Researcher: An aspartate stands out on a loop of this target, an AMP-binding enzyme from Actinomycetes, between a phenylalanine and a leucine. The binder is a nanobody, numbered sequentially along its chain.

Target: MVHLGRLDHQVKVRGYRVELGEIEAALRAHPGVVDAVVLAIPGDDGEVELVAACTGEVGDTDEVLTALSARLPAYMVPRTVAAFDLLPLNQNGKVDRKALGATLAGAVR

Starting nanobody: QVQLQESGGGLVQPGGSLRLSCAASGLDFSMYRASWYRQAPGKERELVATTRSSSGSTQYADSVKGRFTISRDNAKNTVSLQMNSLKPEDTAVYYCNLGLNVTRRRIDYWGQGTQVTVSS

Predicted complex (target, then binder):
Amino acid sequence: MVHLGRLDHQVKVRGYRVELGEIEAALRAHPGVVDAVVLAIPGDDGEVELVAACTGEVGDTDEVLTALSARLPAYMVPRTVAAFDLLPLNQNGKVDRKALGATLAGAVR
Amino acid sequence: QVQLQESGGGLVQPGGSLRLSCAASGLDFSMYRASWYRQAPGKERELVATTRSSSGSTQYADSVKGRFTISRDNAKNTVSLQMNSLKPEDTAVYYCNLGLNVTRRRIDYWGQGTQVTVSS
Repeated sequence: MVHLGRLDHQVKVRGYRVELGEIEAALRAHPGVVDAVVLAIPGDDGEVELVAACTGEVGDTDEVLTALSARLPAYMVPRTVAAFDLLPLNQNGKVDRKALGATLAGAVR
Repeated sequence: QVQLQESGGGLVQPGGSLRLSCAASGLDFSMYRASWYRQAPGKERELVATTRSSSGSTQYADSVKGRFTISRDNAKNTVSLQMNSLKPEDTAVYYCNLGLNVTRRRIDYWGQGTQVTVSS
């Protein structure tokens, strides 16, 4: 089951209320990142896992994750960062979070 | 399931042209960087050309600049390589590649390859 979006993009991670937009803003502040989306997906243990997608001239995604770790509390740091060429869009021109979630779920596992 | 199918390889004389094509299925093609690689006998696989959806930017190995043109059609899930002014040293198996960088790994999909032979 993939948790795609919420009314206010808030999720609970290990008892903390997390604003996904705050993580997305931190990603967009990273050099080379143009766009960023963070999703909450179920992990193997029933806990929510945060996964991030970004676009732009992003070099090493390990460096992106390291930079996030230095700026954010541990519970807000995504488990995975994936650099896409384009994010999938729906007919309204917005990120298709369902399609993105399906791809990210495969990439995480 | 993801599948990449190359076509367009063959035997050609020096100075000739070929157009390679790669059709992708089972994924959203626009999300991935698309590339052509080649491997000649006894050599390591090398990047020939790459193209990105977002910028339309292209990159080429120095040995093929000005002779090869990569293009992609995201609507048809295809990437092509127009190969002009072919030389014997262009002889290799050419592979289609779609790539995605993920932390601590890369996700790469590869075709089976298509043989290009340039000889008199």

Modeller: That is the target's D85, met by CDR1, CDR2 and the framework, while CDR3 follows the neighbouring strand. Every structure and binding effect here is predicted, not measured.

Researcher: In CDR1, M31 rests against the target's F84, P88 and T103. How does M31F compare with the starting design?

Modeller: Its predicted affinity falls short. Phenylalanine reaches the same residues, so contacts don't explain the loss; a rigid ring may fit less well than flexible methionine.

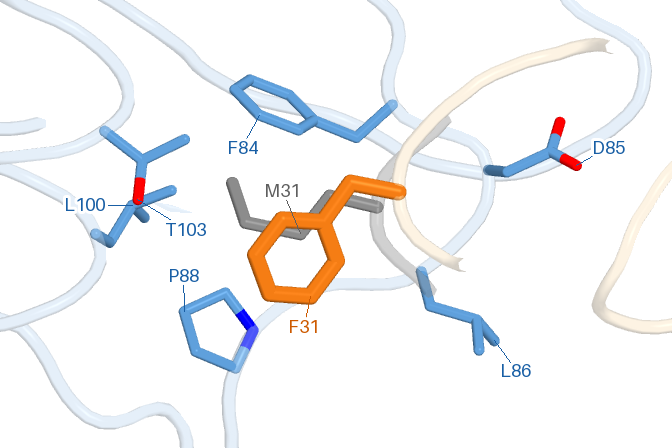
M31F by the target's F84, P88 and T103, with the old side chain gray, the new one orange and target residues blue. Only one of the repeated predictions is pictured each time, with dashes for its possible hydrogen bonds; some don't hold up in repeat predictions, and the text doesn't count them.

Researcher: In CDR2, R52 forms a salt bridge with the target's D85, and S53 hydrogen-bonds to it. Should I expect R52E+S53D to leave binding intact, or change it?

Modeller: Expect a large change for the worse. No reliable pose emerges, probably because two new acids face an aspartate.

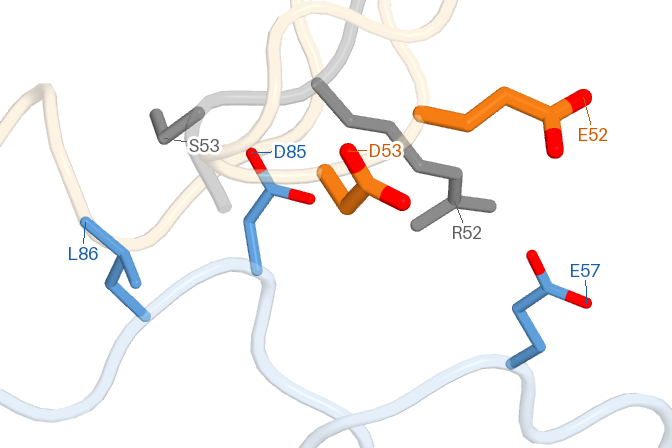
R52E+S53D laid onto the earlier pose, near the target's E57, D85 and L86.

Researcher: In CDR3, T103 sits against the target's T61, L65 and V81, and I107 against its A107. Does T103L+I107V retain less affinity?

Modeller: Yes, far less is predicted, with no dependable pose. Leucine may be too long there, though either swap could be responsible.

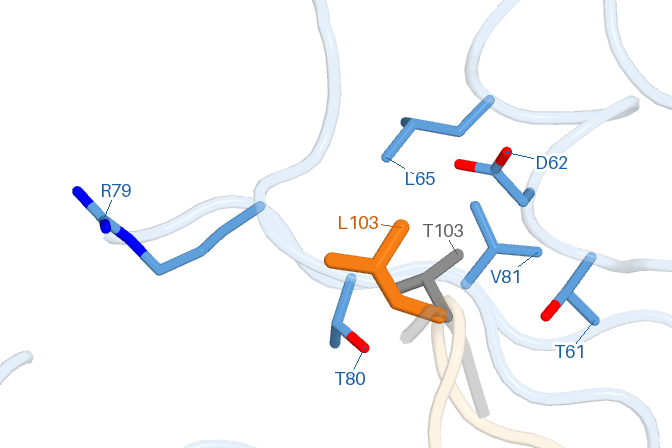
T103L by the target's T61, L65 and V81.

Researcher: The binder's Y32 grazes the target's D85 and T103, and N101 pairs backbones with its A83. How does Y32E+N101D compare?

Modeller: It falls short in the predictions. D101 keeps the pairing, but E32, now against the target's F84, lies near D85, and framework R72 loses its salt bridge there. Repulsion plausibly contributes.

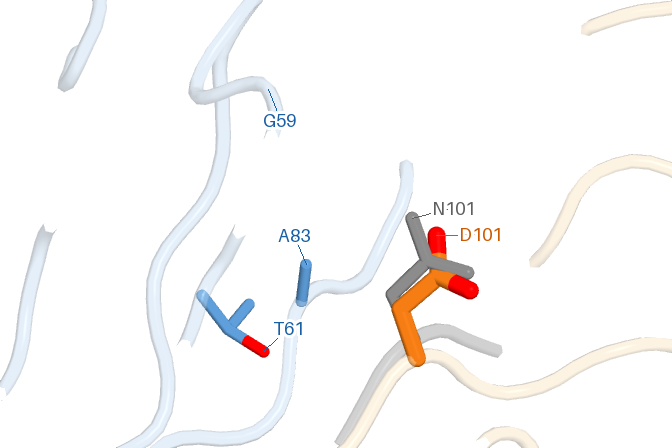
N101D by the target's G59, T61 and A83.

Researcher: Should I expect Y32T alone, replacing that lightly touching ring, to change binding?

Modeller: Yes, expect it to weaken. Threonine only brushes the target's D85, and the R72 bridge goes again. The tyrosine may support the surrounding loops.

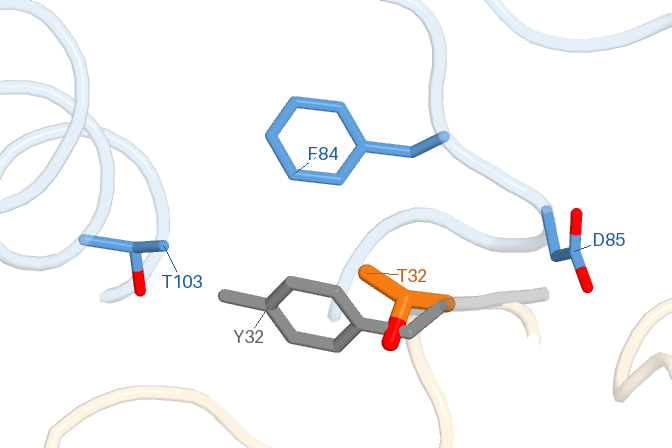
Y32T by the target's F84, D85 and T103.

Researcher: S53 touches the target's D85 and L86, while N101 holds A83 by backbone alone. Does S53G+N101P retain less affinity?

Modeller: No, it is predicted to hold more and becomes the running best. G53 keeps only a backbone bond to D85, and R52 loses its bridge. P101 keeps the pairing and nestles against A83. Proline may stiffen CDR3 usefully, but the swaps aren't separated here.

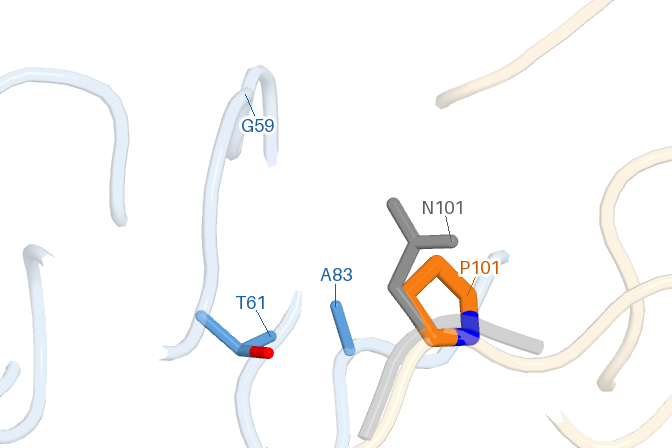
N101P by the target's G59, T61 and A83.

Researcher: The binder's V102 lies against the target's A82 and A107. How does V102A compare with the running best?

Modeller: The predictions match closely, so valine stays. Alanine loses A107 but keeps A82 and makes a backbone bond to the target's T61. A methyl group seems enough.

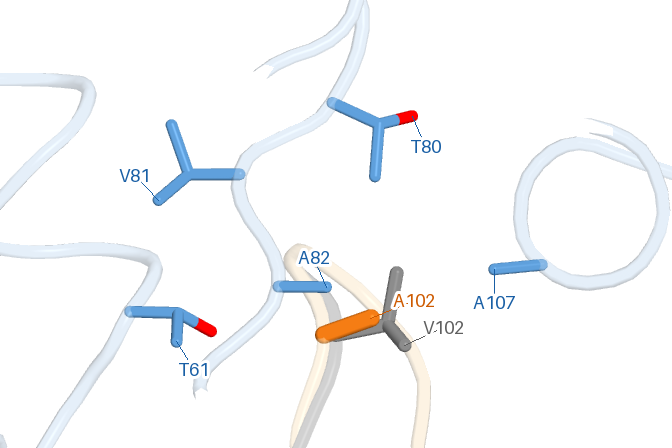
V102A by the target's T61, A82 and A107.

Researcher: M31 now touches the target's F84 and P88. Should I expect M31L to leave binding intact?

Modeller: No, expect it to worsen. Leucine adds the target's L87, but the binder's S30 and V102 lose packing. An unbranched chain may fit best.

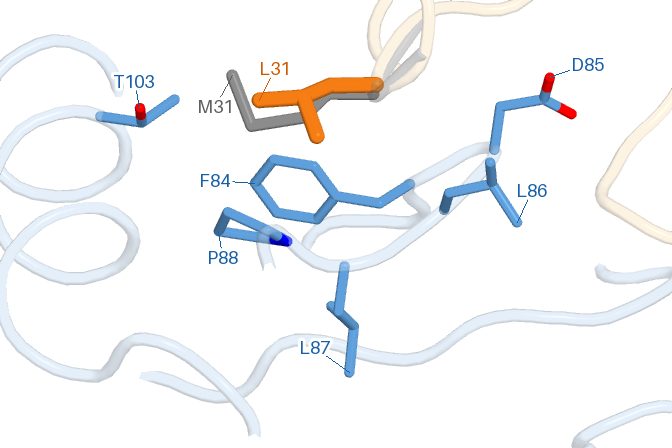
M31L by the target's F84, L87 and P88.

Researcher: The binder's T103 packs against the target's T61, L65 and V81, and also hydrogen-bonds to V81's backbone. Does T103V retain less affinity?

Modeller: No, it holds more in the model and is carried forward. Valine gives up that extra bond, keeps the backbone bonds and adds the target's T80. A methyl replacing the hydroxyl probably suits this greasy spot without adding much bulk.

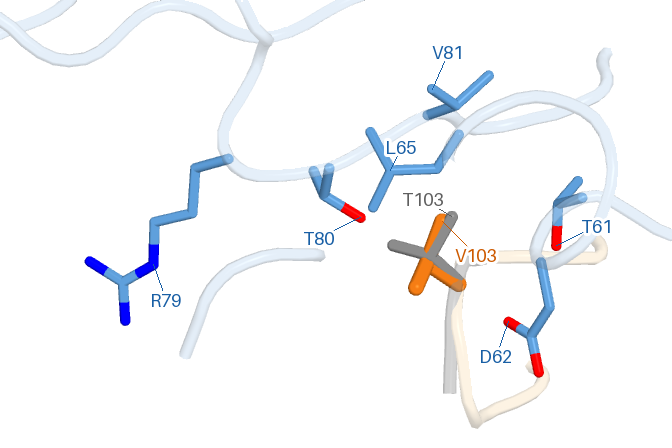
T103V by the target's T61, L65, T80 and V81.

Researcher: S30 pairs backbones with the target's L86, next to M31 on F84 and P88. How does the S30M+M31Y mutant compare?

Modeller: Its predicted affinity falls far short. M30 gains the target's P88 and Y31 its T103, but the binder's S54 loses a hydrogen bond to D85 and CDR3 loses packing. The added bulk may shift the nanobody.

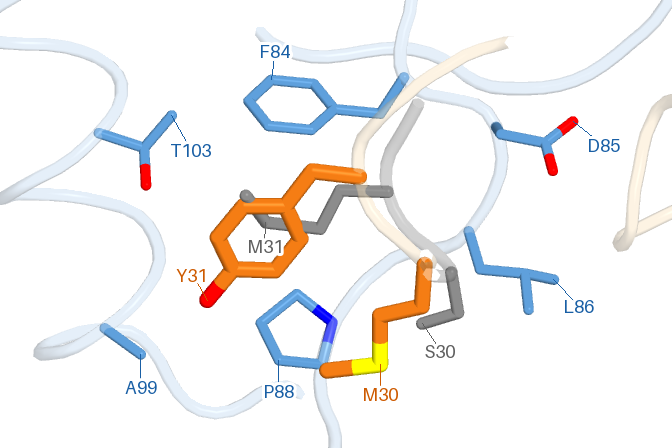
S30M+M31Y by the target's F84, L86, P88 and T103.

Researcher: S54 hydrogen-bonds to the target's D85, and V102 lies on its A82 and A107. Should I expect S54F+V102Y to change binding?

Modeller: Expect it to be much worse, with no trustworthy pose. Either ring could overcrowd a close-fitting spot, and phenylalanine cannot replace serine's hydroxyl.

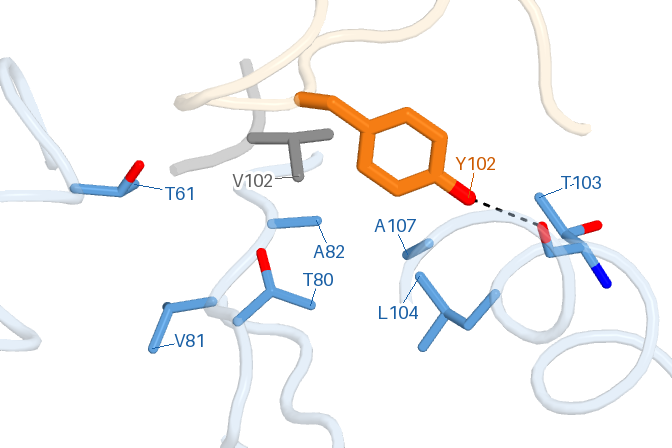
V102Y by the target's T61, A82 and A107.

Researcher: In CDR1, D28 skims the target's P88, while P101 sits on its A83. Does D28L+P101S retain less affinity?

Modeller: Yes, less is predicted. L28 settles on P88, but S101 keeps only the backbone pairing, and its CDR3 neighbours lose packing. That fits a role for proline without proving it.

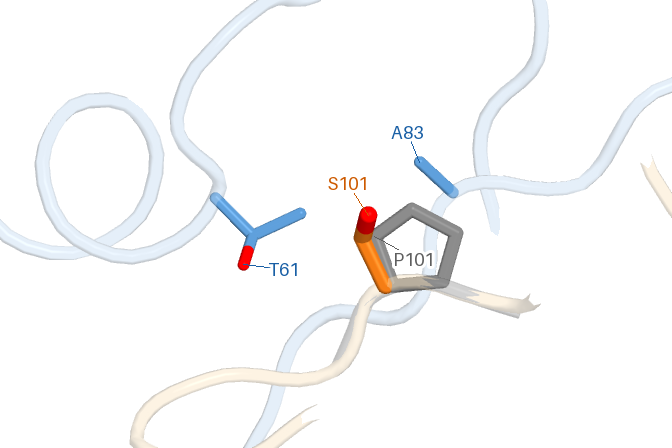
P101S by the target's T61 and A83.

Researcher: With S54 bonded to the target's D85 and V102 on its A82 and A107, how does S54E+V102I compare?

Modeller: It falls short in the model. E54 keeps the target's L86 but loses D85 entirely, and I102 gains T80 while losing the backbone bond to T61. An acid beside D85 is a likely cost, though isoleucine may contribute.

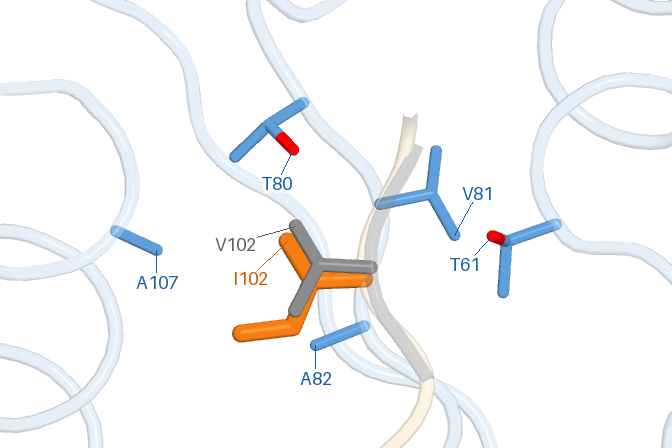
V102I by the target's T61, T80, A82 and A107.

Researcher: Y32 has only a glancing contact with the target's D85. Should I expect Y32H to leave binding intact?

Modeller: No, expect a large loss. Histidine touches just as lightly, and the binder's S54 stops packing against D85. That hardly explains so large a drop; again, tyrosine's role may be structural.

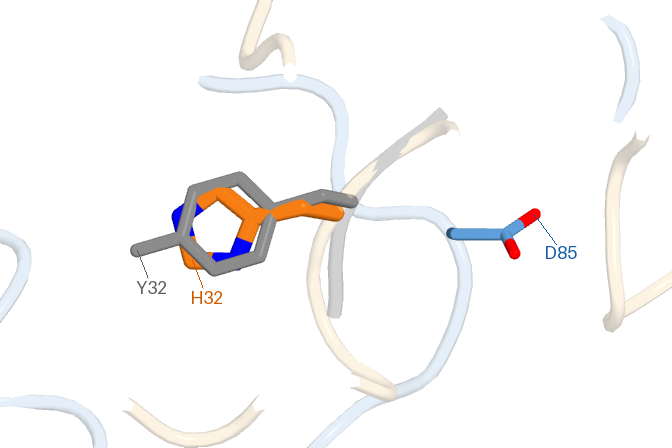
Y32H by the target's D85.

Researcher: V102 covers the target's A82 and A107 and bonds to T61 by backbone. Does V102G retain less affinity?

Modeller: Yes, far less is predicted, and the pose becomes uncertain. Since alanine is tolerated, glycine may remove the last bit of packing or leave the loop too floppy.

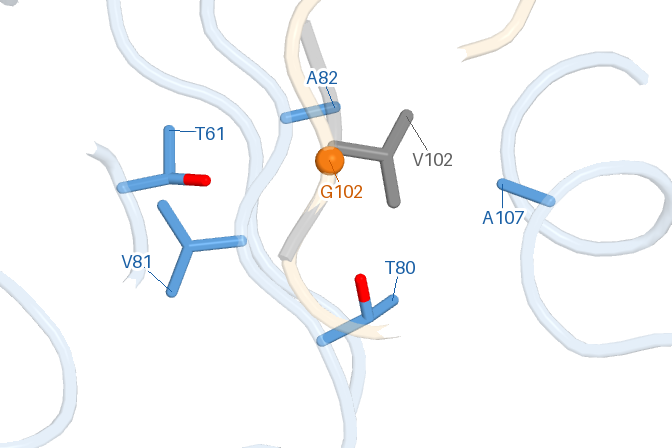
V102G by the target's T61, A82 and A107.

Researcher: In CDR2, S57 brushes the target's E57; in CDR3, R105 touches its A107 and bonds to that backbone. How does S57R+R105S compare?

Modeller: It closely matches the running best in the predictions and isn't kept. R57 forms a salt bridge with E57, while S105 makes no lasting contact. Gain and loss may cancel.

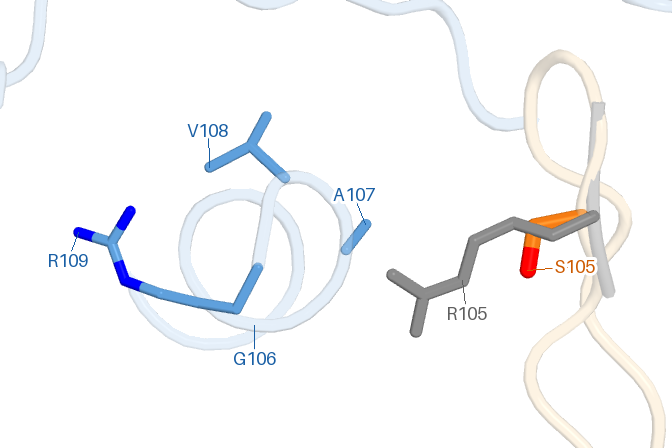
R105S by the target's G106, A107, V108 and R109.

Researcher: The binder's L100 lies on the target's A82 and F84. Should I expect L100Y to change binding?

Modeller: Expect it to stay about the same, so leucine remains. Tyrosine adds the target's A107, and the binder's Y32 reaches F84, but S30 lets go of L86, perhaps an even trade.

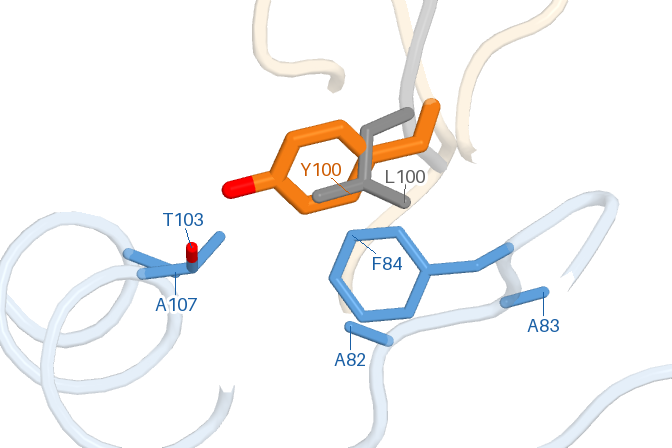
L100Y by the target's A82, F84 and A107.

Researcher: G53 has just a backbone bond to the target's D85, and L100 still covers A82 and F84. Does G53S+L100Y retain less affinity?

Modeller: No, it is predicted to hold more and becomes the running best. S53 packs against D85 and L86, Y100 keeps A82 and F84, and the binder's R33 gains a salt bridge to D85, though S30 again releases L86. As L100Y alone is neutral, the restored serine probably helps, possibly only alongside tyrosine.

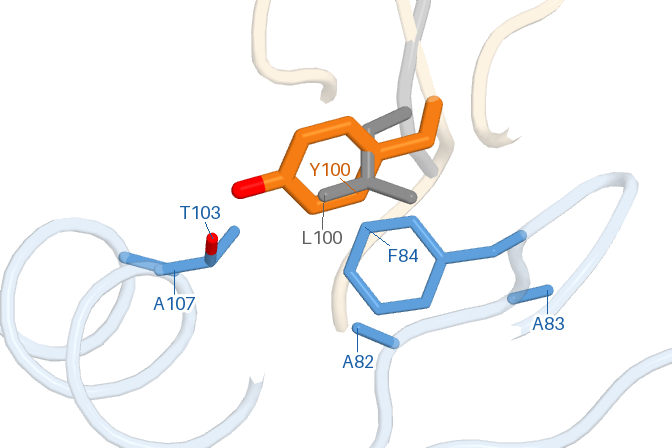
L100Y by the target's A82, A83 and F84.

Researcher: Which design is best overall?

Modeller: That one, with far better predicted binding than the start and a confidently modelled interface. Position 53 is serine again, so the net change is L100Y+N101P+T103V.

Final nanobody: QVQLQESGGGLVQPGGSLRLSCAASGLDFSMYRASWYRQAPGKERELVATTRSSSGSTQYADSVKGRFTISRDNAKNTVSLQMNSLKPEDTAVYYCNLGYPVVRRRIDYWGQGTQVTVSS

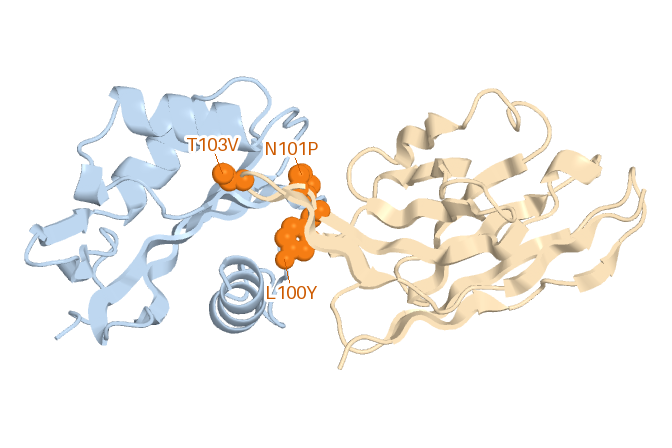
The final complex, target pale blue and binder pale orange, with side chains that differ from the start as orange spheres.

Researcher: What does this target want from a binder?

Modeller: Around its D85, the predictions favor positive and small polar side chains: the binder's R33, R52 and R72 for salt bridges, with serines at 53 and 54. Against its F84 and P88 they favor flexible methionine at 31, with tyrosine kept at 32.

Along the target's T80 to A83 strand and the nearby T61 and L65, they favor backbone hydrogen bonds backed by snug, largely nonpolar side chains: tyrosine or leucine at binder position 100, probably proline at 101, valine or alanine at 102, and valine at 103.

They disfavor rings or leucine at 31, replacing Y32, and glycine at 102. Acids near the target's D85 and bulky residues at binder positions 54, 102 and 103 also look worth avoiding, though that evidence comes only from paired swaps.